The binder in this example covers a largely nonpolar surface of a Streptomyces endonuclease of the Uma2 family. The surface runs from an alanine-rich helix near the N-terminus, through the following loop, to the neighbouring strands.

Target sequence: MDASVAAAFDAFDAAAPEGWRVELIEGKIHVVPPANGEHEEIVSEVTGQVRDHRKDYGRYTGLGLHVPGASDTGKVIPDLVIAPKGSFADDQRYHDPAPVVLVGEVTSESTAANDRGPKLRGYARAGIPCYLLIDREAGTVIVYSEPSEDRYTRAAEIEISKTVALPEPLGFDLDTSRF

Starting binder, 64 residues: GQVPTLTGKYDYTELVKKVRAAYAAFKAKYKKAKDDGASDATLRQIKREHAAEYEQLFIDFLNQ

Folding the sequences together gives this model.
């Protein structure tokens, strides 16, 4: 990582207003304002369904991950991280993604390009088994799986309002009728 | 202007200085207002002003 970029990230992160997120994605710093209520309702619904089917997993909505870039390591705060309970019981803000079984993103107009490109590549590079993309602008939900290098080799796409299977280890059908 | 790359070739030096200064000023203003017994509405306004300045610094940098 370029030392200048690292210093800038640290400064922006330290000064970030409450609820704002700072991410480093493929060498670029992104400053993200707090999500709106509609966005948060979708995240809430997904976490509820995961809890109902798999109480043994933690559901995290402000957790940072170290995510590989092309030549550097990024720092990303996914809308949702699913991992076994206790995976992140420490005082760190950004974590090794090894225990993560799912990351989720709910798009907005300002973030959708990152969710479809740089973040998708980073999550695949990290070996995260499942990337759940709730693409509100396209009206679709996509479950990406089987990461290989910087891409996922499987994608299941449905219209919002339908069901979509989440792969093992979660192994249940996600109901998107309330999204 | 500078084209960003995956290696982070932007020079953030001046932006970092501005961000640190703005944050320090915010902390001082907020602390003084709280110590002086300012209303919740005043404290929220100070936070909004910081958020607006924080965002504007980043926007200004990206437009260089």
């Amino acid at each position: 990582m370029d030392a200048s970029v690292a210093a800038a990230f640290d400064a922006f992160d330290a000064a970030a207003p409450e609820g704002w997120r700072v991410e480093l994605i493929e060498g670029k710093i992104h400053v993200v304002p707090p999500a709106n209520g509609e966005h948060e309702e979708i995240v809430s619904e997904v976490t509820g369904q995961v809890r109902d089917h798999r109480k043994d997993y933690g559901r995290y909505t402000g957790l940072g991950l170290h995510v590989p870039g092309a030549s550097d390591t990024g720092k990303v705060i996914p809308d949702l991280v699913i991992a076994p309970k206790g995976s992140f019981a420490d005082d760190q803000r950004y974590h090794d993604p090894a225990p993560v079984v799912l990351v989720g993103e709910v798009t907005s107009e300002s973030t959708a390009a990152n969710d479809r490109g740089p973040k998708l590549r980073g999550y695949a590079r990290a070996g995260i088994p499942c990337y759940l993309l709730i693409d509100r602008e396209a009206g679709t939900v996509i479950v990406y799986s089987e990461p290989s290098e910087d891409r996922y080799t499987r994608a299941a796409e449905i219209e919002i309002s339908k069901t979509v299977a989440l792969p093992e280890p979660l192994g249940f059908d996600l109901d998107t009728s309330r999204f | 202007g500078q084209v960003p790359t995956l290696t982070g070739k932007y020079d953030y030096t001046e932006l970092v200085k501005k961000v640190r200064a703005a944050y320090a000023a915010f902390k001082a203003k907020y602390k003084k207002a709280k110590d002086d017994g300012a209303s919740d509405a005043t404290l929220r306004q100070i936070k909004r002003e910081h958020a607006a300045e924080y965002e504007q610094l980043f926007i200004d940098f990206l437009n260089q």

The starting binder rests two helices on this surface, around the target's F12, P17 and W20. All structures and outcomes here are computed, and none has been measured. Each step modifies the reference, meaning the best design so far, and is compared with it. Substitutions are always in the binder.

## Step 1: Y54→I

With Y54→I, the binder's predicted hold on the target is far looser. In the reference, this tyrosine in the second helix lies against the target's F12, A15, A16, P17, W20 and V31, and hydrogen-bonds to the F12 backbone. With isoleucine, the complex cannot be placed reliably. A short, branched side chain probably cannot span the area that the ring covers. Y54 stays.

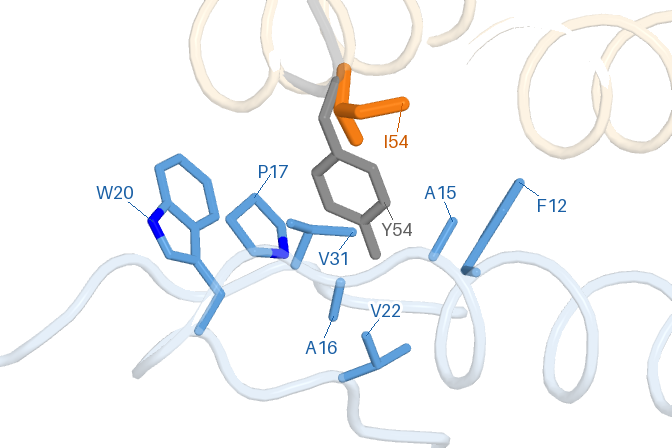
Y54→I laid onto the earlier pose near target F12, P17, W20 and V31, with the old side chain gray, the new one orange and target residues blue. These views use one predicted model apiece and draw its polar contacts as dashes; the description keeps to bonds found in a majority of the models.

## Step 2: G8→E

The binder with G8→E is predicted to outbind the reference. The glycine, in a loop before the first helix, only grazes the target's D2, V5 and G27. The glutamate finds no consistent partner, and the binder settles into a different position. Direct contacts do not explain the gain, though replacing a flexible glycine may restrict the loop usefully. This variant becomes the reference.

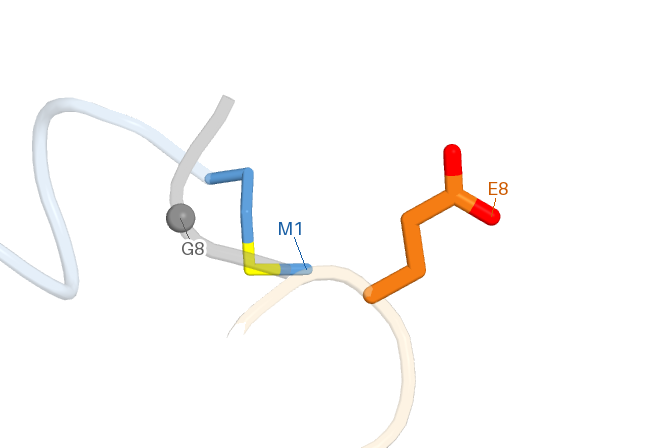
G8→E near target M1, with the old binder laid onto the new pose.

## Step 3: P4→Y/L6→F

P4→Y/L6→F improves predicted binding. Neither of the original residues, both in the binder's N-terminal strand, engages the target consistently. Now Y4 lies against the target's W20 and pairs its backbone with V31, while F6 meets F12, I29 and V31 and pairs its backbone with I29. The binder repositions, giving up some helix contacts as its G1 reaches target S110 and its V3 reaches H30 and V32.

Proline lacks a backbone NH, so its removal plausibly helps the strand join the target's sheet. This step alone cannot divide the credit, and both substitutions are carried forward.

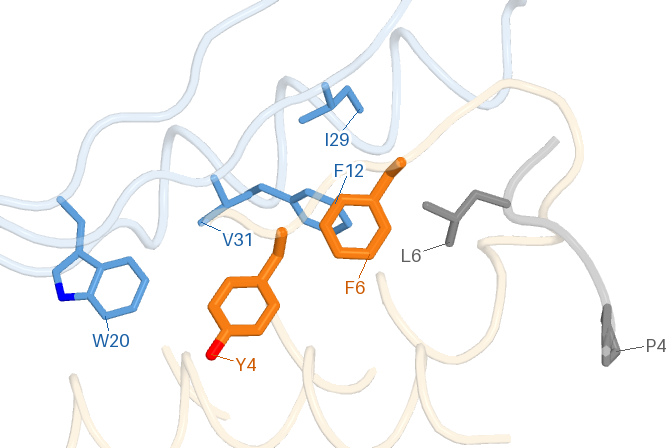
P4→Y/L6→F beside target F12, W20, I29 and V31, with the old binder laid onto the new pose.

## Step 4: Y54→F

Y54→F leaves predicted binding about as it is. Removing the hydroxyl costs the hydrogen bond to the target's F12 backbone, but the ring still covers A15, A16, P17, W20 and V31. Taken with step 1, this suggests that the ring matters more than the hydrogen bond. The reference keeps Y54.

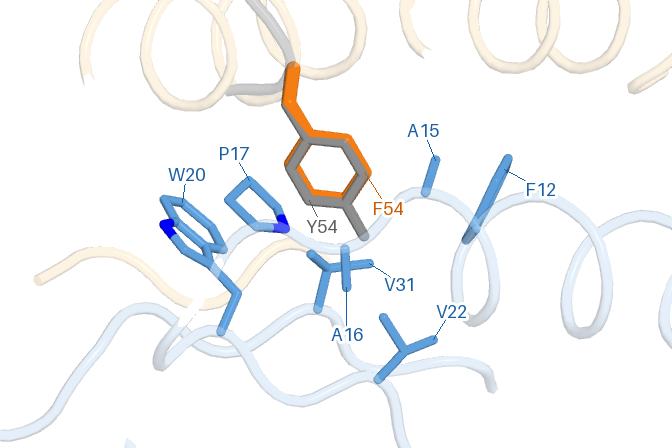
Y54→F among target F12, A15, A16, P17, W20 and V31.

## Step 5: Y4→V/Y54→F

Under Y4→V/Y54→F, the modelled hold is looser. Valine preserves the backbone pairing with target V31 but does not reach W20, and F54 behaves as before. The binder's F6 also loses target F12 and its V16 loses A11, while its V3 gains T111. Since Y54→F alone is neutral, the likely cause is the missing ring at position 4. Neither substitution is kept.

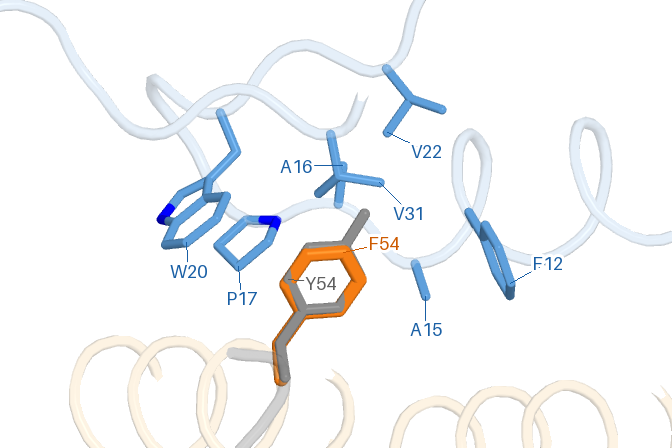
Y54→F, one of this step's substitutions, near target F12, P17, W20 and V31.

## Step 6: Y10→E/V16→G

The binder with Y10→E/V16→G roughly matches the reference in predicted binding. Loop position 10 only brushes target S4 with either side chain. In the first helix, V16 rests against the target's A8 and A11, whereas glycine makes only glancing contact with A11 and F12. Binder Y12 also loses target V5. These contacts appear dispensable, although glycine generally destabilizes a helix. The reference is unchanged.

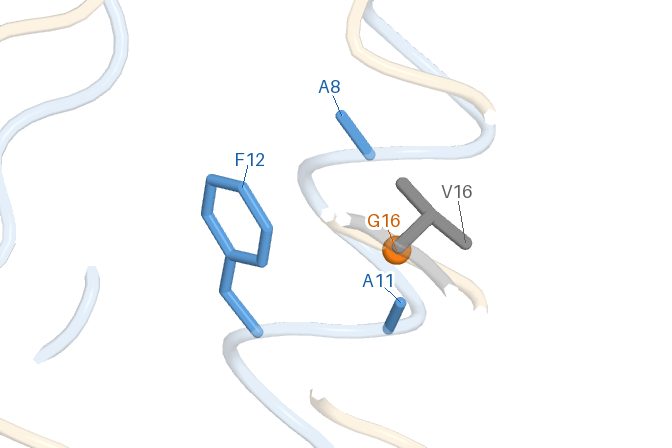
V16→G opposite target A8, A11 and F12.

## Step 7: E8→D

E8→D does not appreciably move predicted binding. In the current pose, the loop glutamate touches the target's D2, placing like charges close together. The shorter aspartate leaves D2 and just grazes V5. Neither the contact nor the repulsion seems important, perhaps because water screens the charges. E8 is retained.

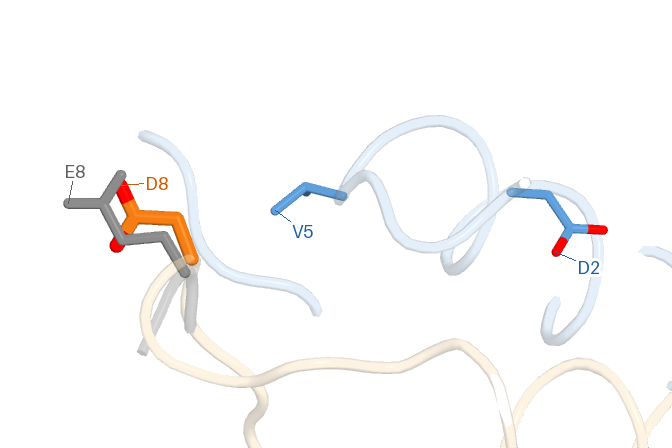
E8→D near target D2 and V5.

## Step 8: F6→L

The computed effect of F6→L is negligible. Leucine keeps the strand's backbone bond to target I29 and its side-chain contacts with F12 and I29, though it misses V31. Small adjustments follow in the first helix. Because this reverses half of step 3 at no clear cost, P4→Y probably supplied most of that gain. F6 remains in the reference.

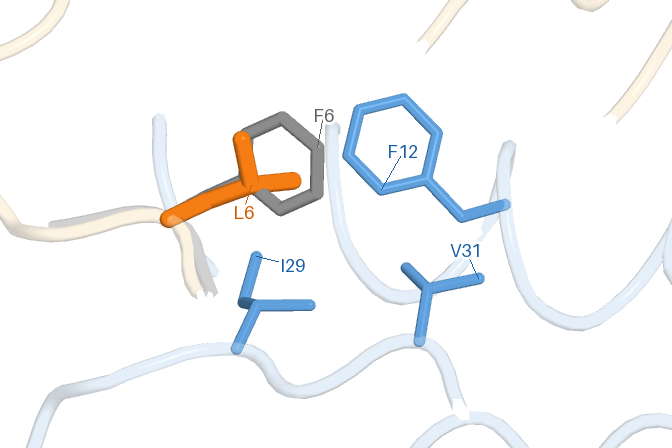
F6→L against target F12, I29 and V31.

## Step 9: Y23→L/F58→V

With Y23→L/F58→V, the predicted hold is looser. Leucine in the first helix still touches the target's A14 and A15. In the second helix, valine keeps target F12 but loses V31, which phenylalanine reached. Elsewhere, binder R20 loses target A11, while binder V19 and Y54 gain A11 and F12 respectively. A gap left at position 58 is a plausible cause, but neither substitution is tested alone. Both are dropped.

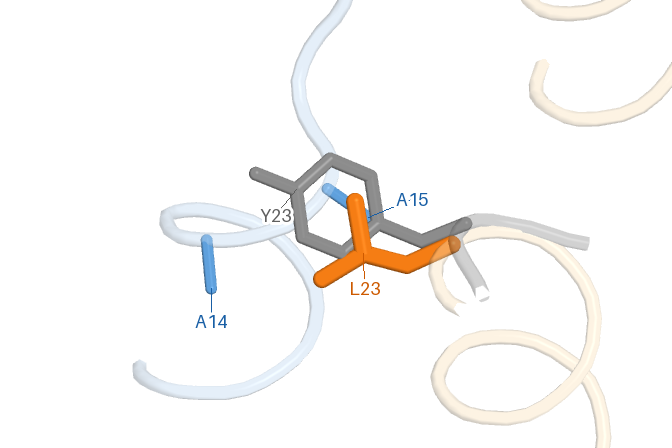
Y23→L beside target A14 and A15.

## Step 10: F6→L/Y23→H

The binder with F6→L/Y23→H is expected to bind about as well as the reference. L6 again holds target F12 and I29 without reaching V31. Histidine at 23 touches target A15 and hydrogen-bonds to the A14 backbone, so a smaller, more polar ring seems acceptable here. The reference stands.

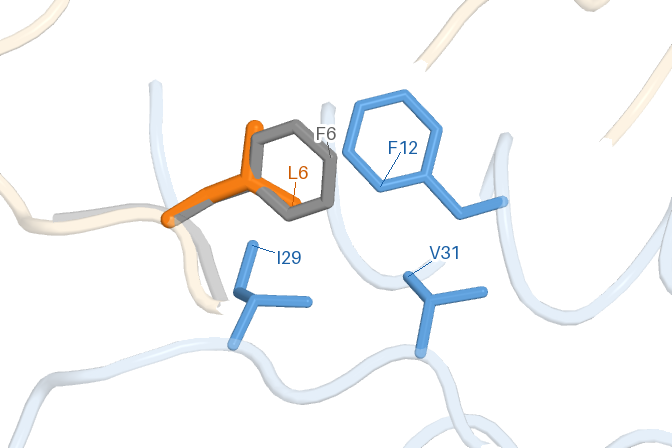
F6→L, one of this step's substitutions, beside target F12, I29 and V31.

## Step 11: V19→N/A51→G

V19→N/A51→G severely impairs predicted binding. In the reference, V19 in the first helix meets target F12, and A51 in the second meets P17. Neither replacement maintains a contact. The binder moves, and its L15 also loses F12. New contacts, including a hydrogen bond from binder E55 to target W20, do not compensate.

A polar amide is ill suited to a nonpolar patch, and glycine both removes a methyl group and loosens a helix. Either or both could be responsible, and neither is kept.

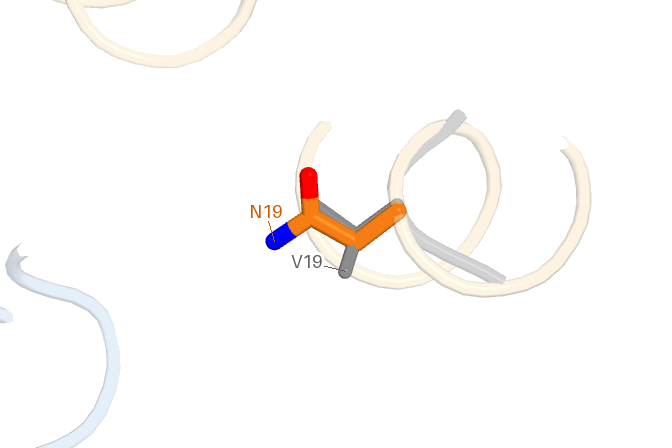
V19→N with the old binder laid onto the new pose and no target residue close enough to be drawn.

## Step 12: Y23→F

Y23→F leaves modelled binding essentially unchanged. Phenylalanine lies over the target's A14 and A15 just as tyrosine does, so the hydroxyl appears to add little. The reference retains Y23.

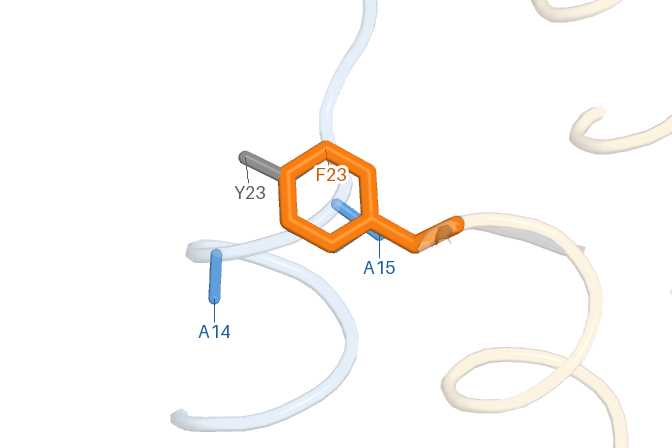
Y23→F over target A14 and A15.

## Step 13: T5→V

After T5→V, the predicted hold is neither tighter nor looser. Both residues are β-branched, which suits a strand, and both touch the target's K28 and H30. Valine cannot make threonine's hydrogen bond to H30, and binder V3 loses its contact with H30 too. Shape may matter more than polarity here. T5 stays.

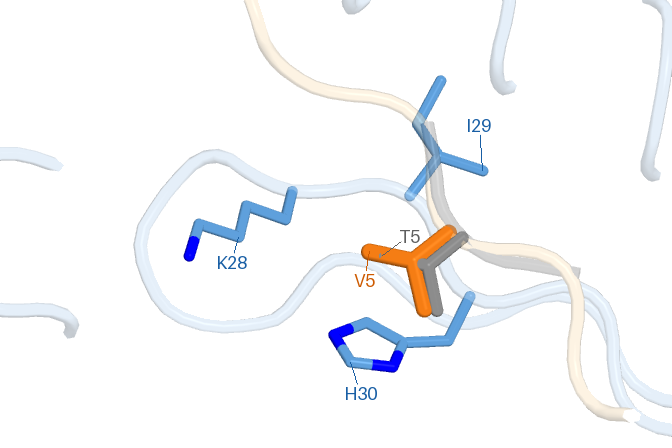
T5→V alongside target K28, I29 and H30.

## Step 14: Y12→L

The binder with Y12→L outperforms the reference in the prediction. Near the start of the first helix, tyrosine touches the target's V5 and A8. Leucine keeps only A8, and binder V16 loses target A11. The contacts therefore do not account for the gain. Leucine favors helices and may fit more easily against the target's small side chains. This variant becomes the reference.

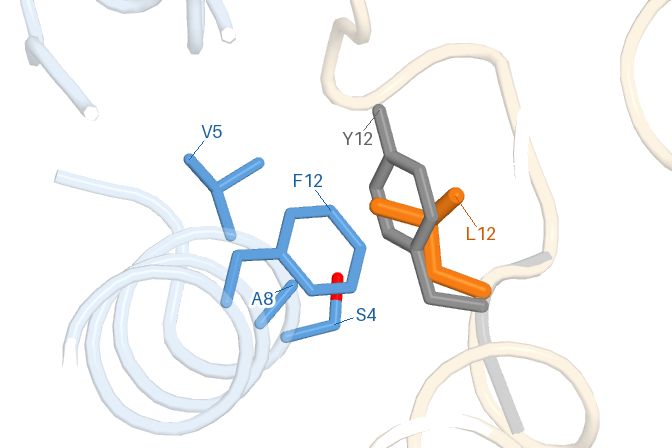
Y12→L facing target S4, V5, A8 and F12.

## Step 15: F6→V/Y54→M

F6→V/Y54→M weakens predicted binding. Valine stays paired with target I29 and touches its side chain, but gives up F12 and V31. Methionine retains target A15, P17 and W20, but loses A16, V31 and the hydrogen bond to F12. Binder Y4 also trades target W20 for P33. Coverage of the nonpolar patch thins from both sides, and the loss cannot be assigned to either substitution alone. The reference is unchanged.

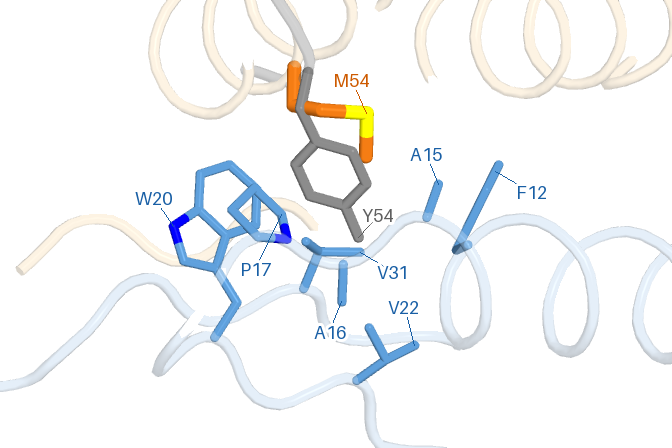
Y54→M among target F12, A15, P17, W20 and V31.

## The resulting design

The best design is the reference from step 14, which carries P4→Y/L6→F/G8→E/Y12→L. Its interface is modelled with confidence, and its predicted binding is far better than that of the start.

Final binder: GQVYTFTEKYDLTELVKKVRAAYAAFKAKYKKAKDDGASDATLRQIKREHAAEYEQLFIDFLNQ

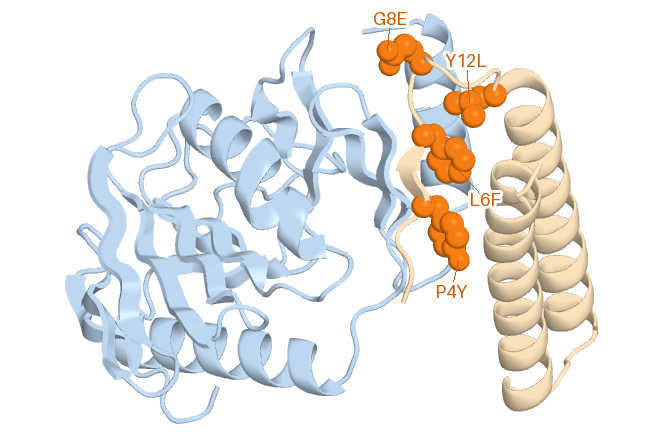
The final complex, with the target pale blue, the binder pale orange and the side chains that differ from the start as orange spheres.

The predictions favor a binder that pairs a strand with the target's I29 and V31 and covers the nonpolar patch around F12, P17 and W20. In the binder's strand, position 4 does best with tyrosine, which offers both a backbone NH and a ring for target W20. Position 6 accepts phenylalanine or leucine. In the helices, position 54 calls for an aromatic ring, with the hydroxyl optional, and position 12 prefers leucine to tyrosine. Paired substitutions also support keeping binder V19, A51 and F58, though less conclusively.

Binder L15 against target F12, K47 in a salt bridge with E18, and H50 bonded to the A15 backbone all persist, but are untested. Binder positions 5, 10, 16 and 23 allow some variation, and position 8 takes either acidic residue. The predictions argue against restoring P4 or G8, placing valine at 4 or isoleucine at 54, and combining substitutions that shrink or add polarity to the side chains facing the target's nonpolar patch.